# Substitutions in a nanobody modelled against a VRR-NUC domain containing protein

Target, a VRR-NUC domain containing protein: MATLTDVVPTEHFEQREFVKWFRQTYHGVRIFAVPNGGARSIATAARLKAEGVCSGVPDLFIPAWKLWVEMKRQKGGVVSAEQKDWIAYLESVGYKTMVCKGAEDAKNKIMNLQQTS

Starting nanobody, numbered sequentially rather than by an antibody scheme: QVQLQESGGGLVQAGGSLRLSCVASGRTIEDDSVVWFRQAPGKERKFVAAILKSNTRYAESVKGRFTISRDNAKNTVHLQMNSLKPEDTAVYYCHSLDIRAPRAYWGKGTQVTVSS

The two are predicted to dock like this:
Amino acid sequence: MATLTDVVPTEHFEQREFVKWFRQTYHGVRIFAVPNGGARSIATAARLKAEGVCSGVPDLFIPAWKLWVEMKRQKGGVVSAEQKDWIAYLESVGYKTMVCKGAEDAKNKIMNLQQTS
Amino acid sequence: QVQLQESGGGLVQAGGSLRLSCVASGRTIEDDSVVWFRQAPGKERKFVAAILKSNTRYAESVKGRFTISRDNAKNTVHLQMNSLKPEDTAVYYCHSLDIRAPRAYWGKGTQVTVSS
């Protein structure tokens, strides 16, 4: 008998659950999303690009920690070439990045952040 | 060296109360975000309550029953747990985080067991 446990939640679902948990848990630490993905009309995409939206920028930023977070599905998520390029750039200029496979992975990584001097 | 030490756990009957304490040494936690998590066997750690300055947050399952507070003179955060239920059974962990930097500290946990 096949089970429904093979259904993998969307990135949107994972990001929403993670942000809700983060804001509740660390309510004094700000987090915001960069709206750089999703399906768009040609006209909407052109307007946003002209306004500075870039493909591949990580989904979430935590300014106080200089930490960018890329959210992927638990399984089957792929980091695109544009995303890899952005991650490399951000690290080269002093930011930290993480790629998370679902909300639970993200929560665990956040809760276990290592101290830096 | 920063250390967090939880205390006040134990065995209690449903409907009873416990008061947990988290005492910090090696760092003043007055300006940290201090969070209680709990972990039942085989489950992930779950948010219970948080305090930053005087601002508090609670998991929906504990609102009205649990109260988080701080005693800055003793570098301590408390969790008053009233109207305890068997589903509150867990190891309770104190977590302190400097909100300006990704420096997070964990206690070793204190067991709370609520019998029916």
């Amino acid at each position: 008998m096949a089970t429904l446990t093979d259904v993998v939640p969307t990135e949107h679902f994972e990001q929403r659950e993670f942000v809700k948990w983060f804001r509740q848990t660390y309510h004094g630490v700000r987090i915001f999303a960069v709206p750089n993905g999703g399906a768009r009309s040609i006209a909407t995409a052109a307007r946003l690009k002209a306004e500075g939206v870039c493909s591949g920028v990580p989904d979430l930023f935590i300014p106080a920690w200089k930490l960018w977070v890329e959210m992927k599905r638990q399984k089957g998520g792929v980091v695109s070439a544009e995303q890899k390029d952005w991650i490399a750039y951000l690290e080269s200029v002093g930011y930290k990045t993480m790629v998370c496979k679902g909300a639970e992975d993200a929560k665990n990584k956040i809760m276990n952040l290592q101290q830096t001097s | 060296q920063v250390q967090l030490q939880e205390s006040g756990g134990g065995l209690v009957q449903a409907g009873g109360s416990l008061r947990l304490s988290c005492v910090a040494s090696g760092r003043t936690i007055e300006d940290d975000s201090v969070v209680w998590f709990r972990q039942a066997p085989g489950k992930e750690r779950k948010f219970v309550a948080a305090i930053l300055k005087s601002n508090t947050r609670y998991a929906e399952s504990v609102k009205g029953r649990f109260t988080i507070s701080r005693d800055n003179a003793k570098n301590t955060v408390h969790l008053q747990m009233n109207s305890l239920k068997p589903e509150d059974t867990a190891v309770y962990y104190c977590h302190s985080l400097d909100i300006r930097a990704p420096r997070a500290y964990w206690g070793k946990g204190t067991q709370v067991t609520v019998s029916s």

Nothing was assayed; all structures and effects on binding are model predictions.

## Variant 1: Val35Phe/Ala104Val

Val35Phe/Ala104Val appears to hurt predicted binding severely. In the starting nanobody, Val35 of CDR1 grazes target Thr25, and Ala104 of CDR3 grazes target Met111 and Leu113. Both side chains grow, and the variant cannot be placed reliably on the target. Crowding is possible, but neither substitution can be singled out.

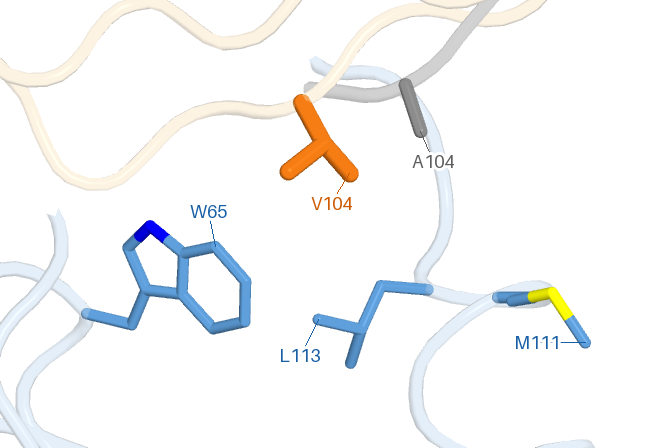
Ala104Val near target Trp65, Met111 and Leu113, with the old side chain gray, the new one orange and target residues blue. Throughout, dashed lines are the polar contacts of just the one model drawn; some don't hold up in repeat predictions, and the text doesn't count them.

## Variant 2: Pro102Tyr/Ala104Ile

When modelled, Pro102Tyr/Ala104Ile weakens binding. Pro102 of CDR3 originally rests against target Trp65 and Leu113, and the variant has no dependable pose. Tyrosine removes proline's backbone constraint and isoleucine adds branched bulk nearby, either of which could disturb the loop.

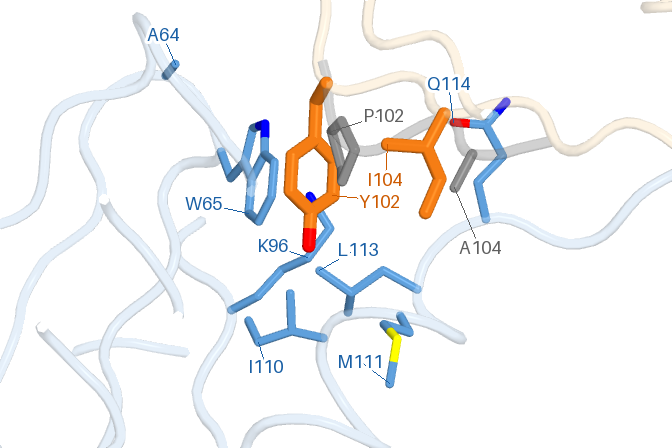
Pro102Tyr/Ala104Ile among target residues including Trp65, Met111 and Leu113.

## Variant 3: Leu97Arg/Ile99Glu

The predicted consequence of Leu97Arg/Ile99Glu is much weaker binding. These CDR3 residues supply nonpolar contacts, Leu97 to target Tyr26 and Trp65, and Ile99 to target Val29. The variant's placement is uncertain, plausibly because charged groups are costly to bury against this hydrophobic surface.

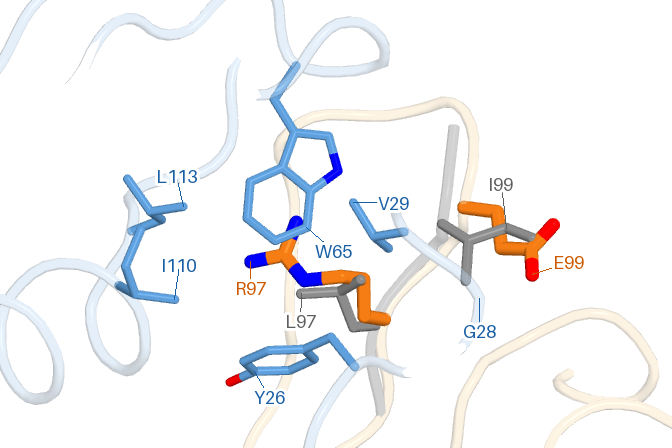
Leu97Arg/Ile99Glu laid onto the earlier design's pose, near target Tyr26, Val29 and Trp65.

## Variant 4: Ser33Arg/Pro102Asn

Ser33Arg/Pro102Asn seems, in the model, to impair binding greatly. Ser33 of CDR1, which only brushes target Thr25, becomes long and charged, while a polar amide replaces the proline ring beside target Trp65 and Leu113. No trustworthy pose emerges. Both Pro102 replacements accompany losses, although neither is tested alone.

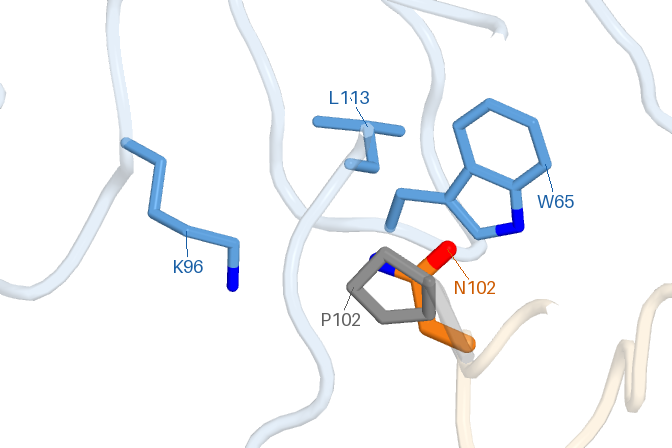
Pro102Asn laid onto the earlier design's pose, near target Trp65, Lys96 and Leu113.

## Variant 5: Val35Gln/His95Glu

Modelling of Val35Gln/His95Glu indicates a large loss of binding. His95 of CDR3 originally lies against target Tyr26 and hydrogen-bonds to it. Glutamate could accept such a bond, but it lacks the ring and adds a charge, while Gln35 makes the position beside target Thr25 polar. The complex is too uncertain to separate these effects.

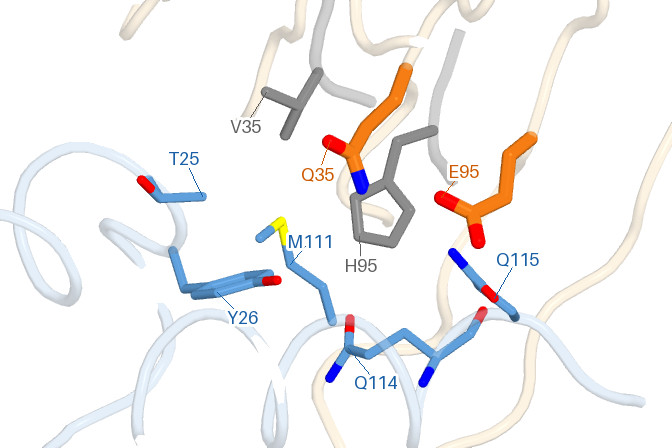
Val35Gln/His95Glu near target Thr25, Tyr26 and Met111.

## Variant 6: His95Trp/Leu97Val

The expected result of His95Trp/Leu97Val is markedly weakened binding, again without a reliable pose. Both original residues contact target Tyr26. Tryptophan may be too large to reproduce the histidine's fit, and valine too short to span target Tyr26 and Trp65 as leucine does.

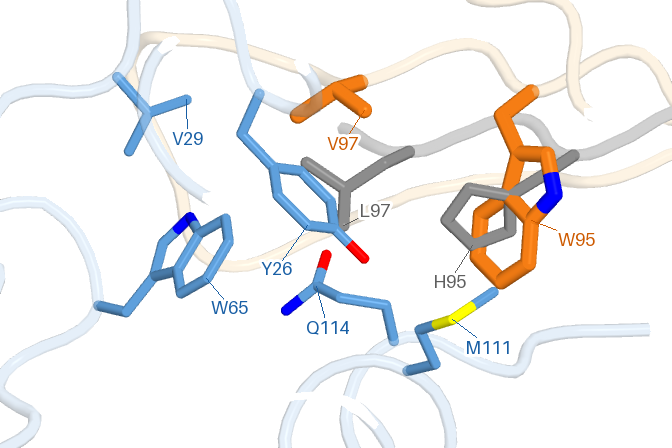
His95Trp/Leu97Val near target Tyr26, Val29 and Trp65.

## Variant 7: Tyr58Trp

Tyr58Trp appears not to matter for predicted binding. This CDR2 position hydrogen-bonds to target Gln24 through its backbone both before and after, which probably explains why the ring can be exchanged. The substitution is not kept.

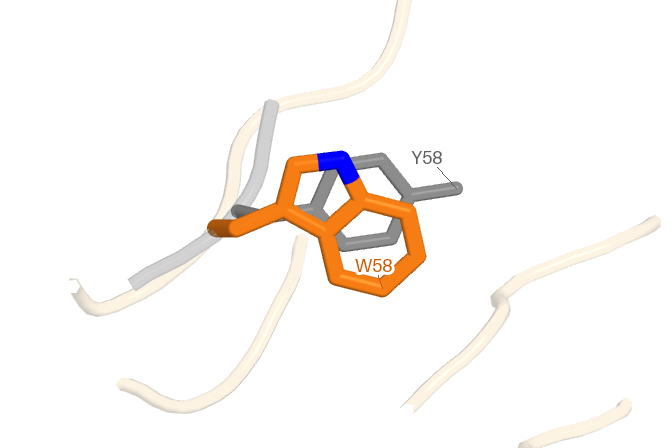
Tyr58Trp, with no target residue close enough to be drawn.

## Variant 8: Arg57Lys

When evaluated computationally, Arg57Lys neither helps nor hurts binding appreciably. Arg57 of CDR2 lies against target His27 and hydrogen-bonds to the backbone of target Arg23. Lysine loses the bond but keeps the His27 contact, which binder Leu52 now shares. The bond seems dispensable or compensated, and the working design stays the same.

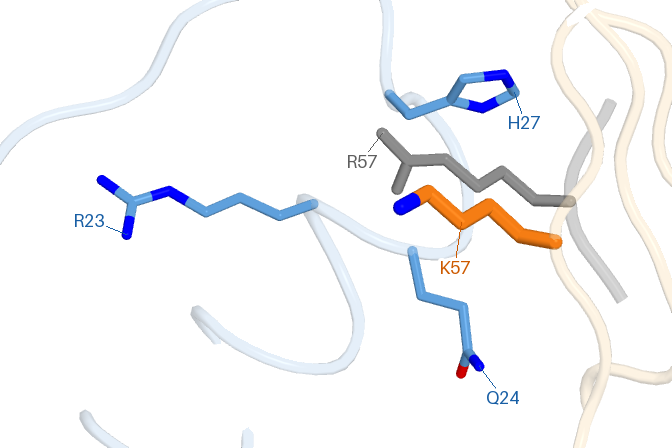
Arg57Lys near target Arg23, Gln24 and His27.

## Variant 9: Arg57Ala/Tyr58Lys

The computed consequence of Arg57Ala/Tyr58Lys is roughly preserved binding. Ala57 gives up the arginine's contacts and only skims target Gln24 and His27, while Lys58 retains the backbone bond to Gln24. Neither original side chain appears essential, but the pair is not adopted.

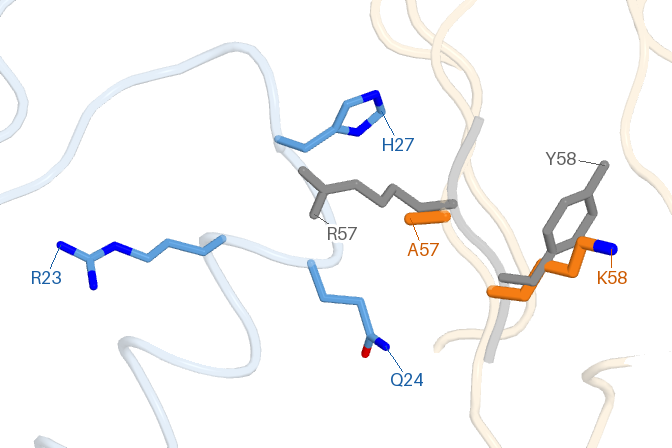
Arg57Ala/Tyr58Lys near target Arg23, Gln24 and His27.

## Variant 10: Ala101Ser

Ala101Ser seems to hurt modelled binding. Ala101 of CDR3 makes only marginal contact with target Trp65, yet adding a hydroxyl leaves the pose uncertain. So light a contact does not explain the loss; a change in the loop's preferred shape is one possibility.

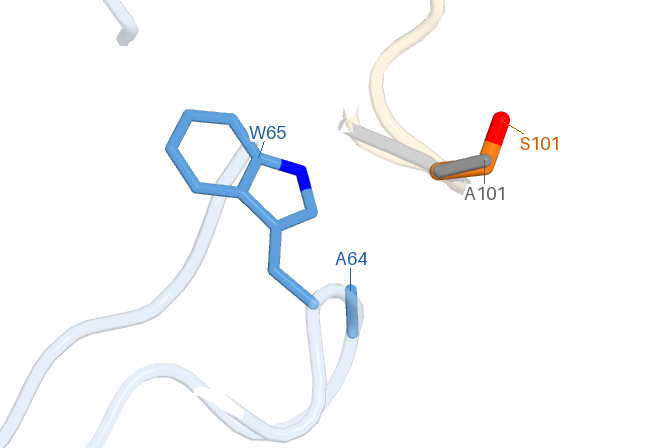
Ala101Ser near target Ala64 and Trp65.

## Variant 11: Asn55Leu/Ala104Ser

Evaluation of Asn55Leu/Ala104Ser predicts far poorer binding and no credible pose. Asn55 of CDR2 originally touches target His27 and bonds to it through the binder backbone. Leucine could keep that bond in principle but may alter the turn, while Ser104 puts a hydroxyl near nonpolar target Met111 and Leu113. Either could be responsible.

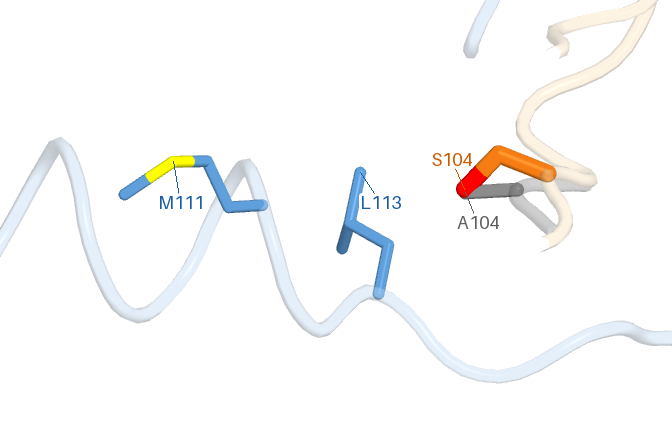
Ala104Ser laid onto the earlier design's pose, near target Met111 and Leu113.

## Variant 12: Arg103Asn

The predicted consequence of Arg103Asn is strengthened binding. Arg103 of CDR3 hardly reaches target Gln115, whereas asparagine sits against it and hydrogen-bonds to its backbone. Binder Ala104 gains contact with target Asn112 and a backbone-to-backbone bond with Leu113. Binder His95 also reaches target Met111, although framework Phe37 loses target Thr25. The shorter side chain may let CDR3 settle along the target's C-terminal segment. This variant becomes the working design.

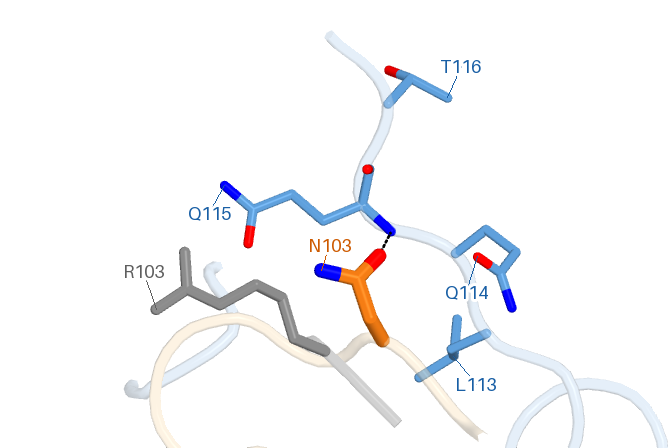
Arg103Asn beside target Leu113, Gln114, Gln115 and Thr116.

## Variant 13: Asn103Arg/Ala104Phe

Asn103Arg/Ala104Phe appears to improve predicted binding further. The restored Arg103 again makes little contact with target Gln115. Phe104 gives up the alanine's backbone bonds to target Leu113 and Gln114, but lies against Trp65, Leu113 and Gln114 and forms a backbone bond to Gln115.

Elsewhere, binder Phe37, Leu52 and Arg57 gain contacts with target Thr25, His27 and Gln24, respectively. Binder Glu44 is no longer close to the like-charged target Glu104, while the Asn55 bond to target His27 and the His95 contact with target Met111 are lost.

The variant differs from the starting sequence only by Ala104Phe, so its advantage over that sequence belongs to phenylalanine. The ring probably covers hydrophobic surface that alanine cannot reach. This becomes the working design.

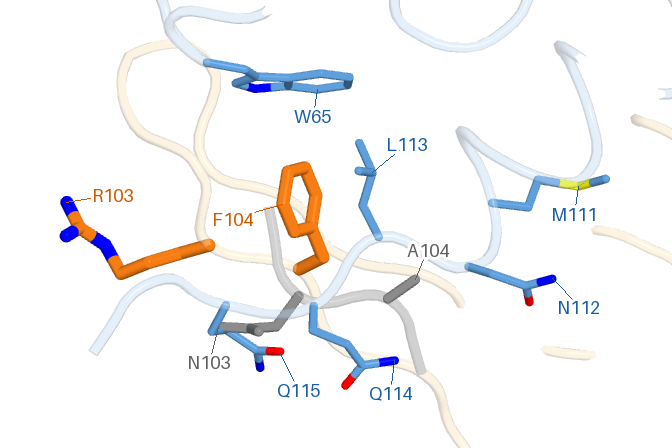
Asn103Arg/Ala104Phe among target residues including Trp65, Leu113, Gln114 and Gln115.

## Variant 14: Arg100Glu

When modelled, Arg100Glu hurts binding severely and leaves no reliable pose. Arg100 of CDR3 only grazes target Ala64, so its direct contacts do not account for the result. The charge reversal might affect loop conformation or longer-range electrostatics.

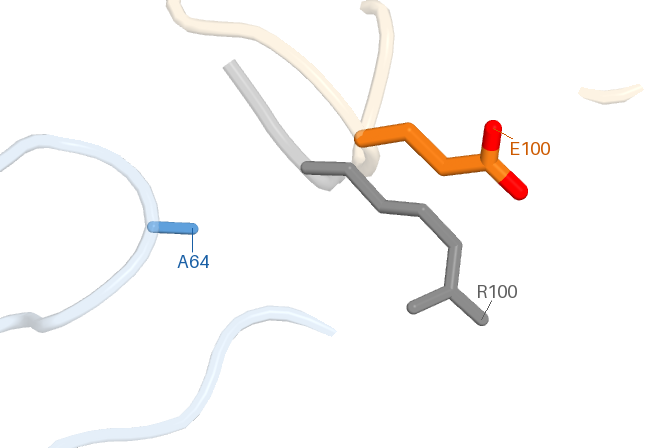
Arg100Glu near target Ala64.

## Variant 15: Arg103Met/Phe104Pro

The expected consequence of Arg103Met/Phe104Pro is greatly weakened binding, with the complex poorly defined. Arg103 has little target contact to lose. Proline at 104, however, removes the aromatic ring from target Trp65 and Leu113 and restricts the backbone that bonds to target Gln115. It is the likelier cause, though not isolated here.

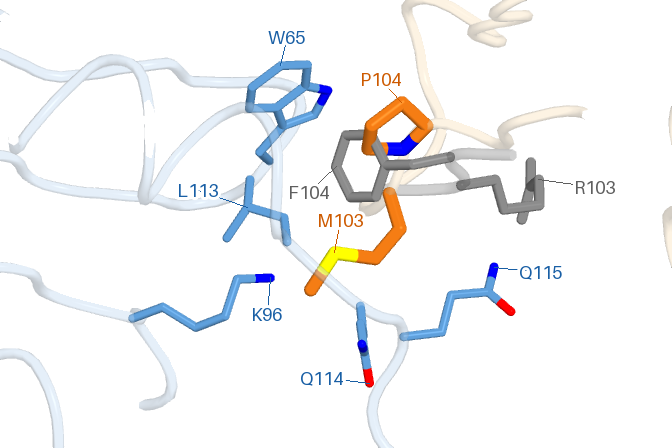
Arg103Met/Phe104Pro near target Trp65, Leu113, Gln114 and Gln115.

## Variant 16: Ser33Asp

Ser33Asp seems to be very damaging to predicted binding. Serine lightly touches target Thr25 and His27, whereas aspartate contacts target Tyr26 and hydrogen-bonds to the backbone of His27 and Gly28. These added contacts do not explain the loss. The cost of stripping water from a carboxylate may outweigh them.

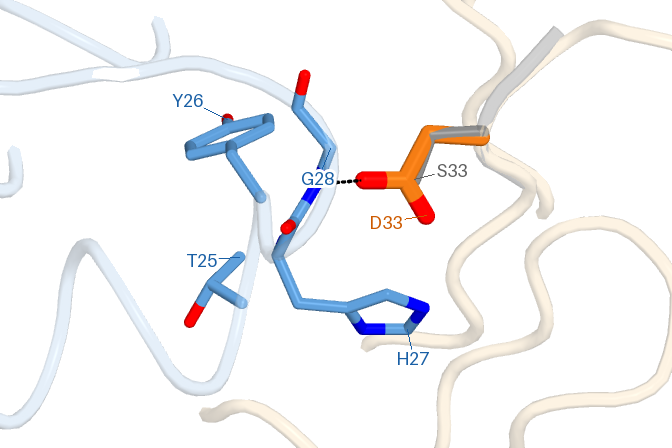
Ser33Asp beside target Thr25, Tyr26, His27 and Gly28.

## Variant 17: Arg57Lys/Phe104Val

Modelling of Arg57Lys/Phe104Val shows a steep decline in binding. Lys57 stays against target Gln24 and His27 but lacks the hydrogen bond that Arg57 makes to His27 in the working design. Val104 keeps only target Leu113, losing Trp65, Gln114 and the bond to Gln115. Binder Glu44 also approaches target Glu104 again. Because Arg57Lys was about neutral in the starting design, loss of the phenylalanine is the more probable cause.

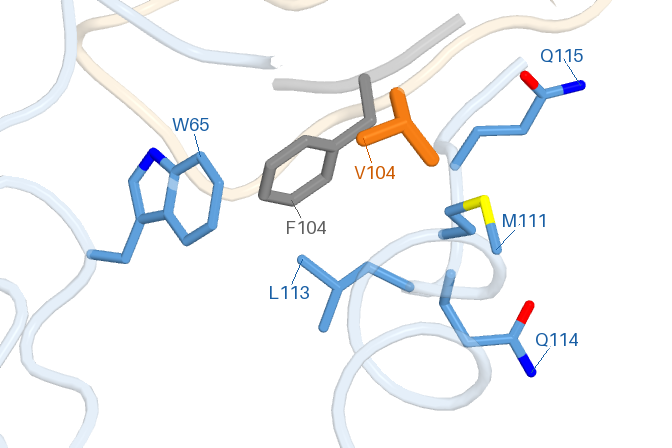
Phe104Val near target Trp65, Met111, Leu113, Gln114 and Gln115.

## Variant 18: Ser33Thr/Arg57Asn

The computed consequence of Ser33Thr/Arg57Asn is stronger binding. Thr33 turns the serine's glancing contact into a hydrogen bond with the backbone of target His27, without the charge that aspartate brings. Asn57 gives up the arginine's contacts with His27, but stays against target Gln24 and bonds to its backbone. Binder Phe37 also gains target Tyr26. Compact, neutral polar groups seem to suit this stretch of backbone, although the credit cannot be divided between them. Both substitutions are carried forward.

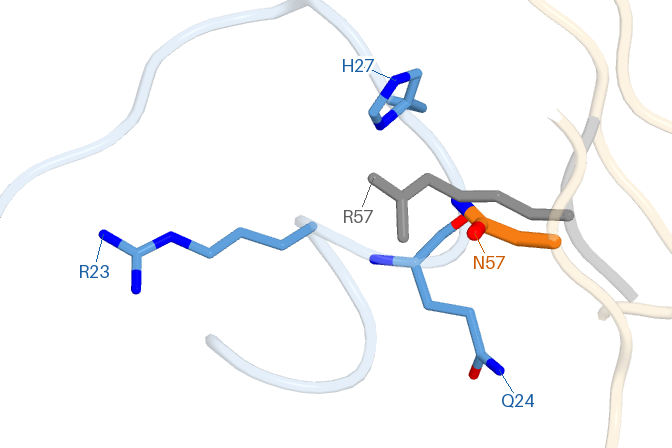
Arg57Asn near target Arg23, Gln24 and His27.

## Final design: Ser33Thr/Arg57Asn/Ala104Phe

Variant 18 is the best design overall. It is predicted to bind far better than the starting nanobody, and its interface is modelled with confidence.

Final sequence: QVQLQESGGGLVQAGGSLRLSCVASGRTIEDDTVVWFRQAPGKERKFVAAILKSNTNYAESVKGRFTISRDNAKNTVHLQMNSLKPEDTAVYYCHSLDIRAPRFYWGKGTQVTVSS

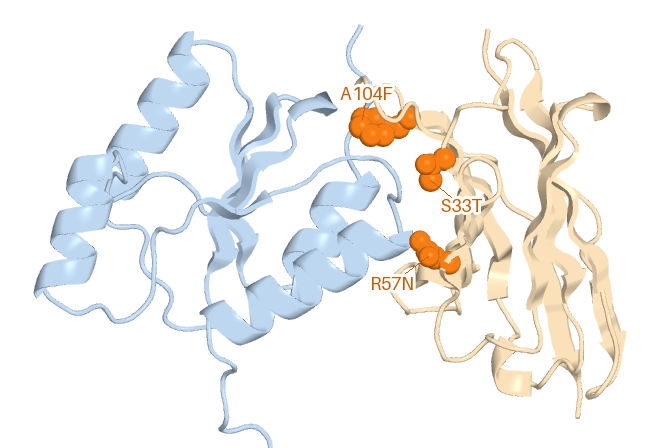
The whole final complex, with the target pale blue, the binder pale orange and the side chains that differ from the start as orange spheres.

## What the predictions favor for this target

At target Trp65 and Leu113, the predictions favor a large aromatic side chain at binder position 104, with Pro102 alongside. Phenylalanine gives the clearest gain, while variants that introduce valine, isoleucine, serine or proline at 104 all fare worse, though each carries a second substitution. Asn103 helps alongside Ala104 but is untested with Phe104.

Around target Gln24 to Val29, the favored binder offers mostly uncharged, closely fitting side chains. Binder His95 bonds to target Tyr26, Leu97 covers the same ring, and Ile99 meets target Gly28 and Val29. Binder Val35 and framework Phe37 and Phe47 surround target Thr25, and Leu52 rests against target His27. Small neutral polar residues, Thr33 and Asn57, bond to the target backbone. Position 57 also tolerates lysine or alanine in the starting design, and position 58, which acts through its backbone, accepts quite different side chains.

The framework also covers target Met111 through Phe37, Arg45 and Trp106, while binder Glu44 and Arg45 hydrogen-bond to target Asn108 and Asn112, respectively. These positions were not varied, so their importance is inferred from contacts alone.

The predictions argue against aspartate at binder position 33, glutamate at 100 and serine at 101, each harmful by itself despite the light contacts of the original residue. Paired substitutions also caution against charge at 33, 95, 97 and 99, added bulk at 35 and 95, and replacement of Pro102.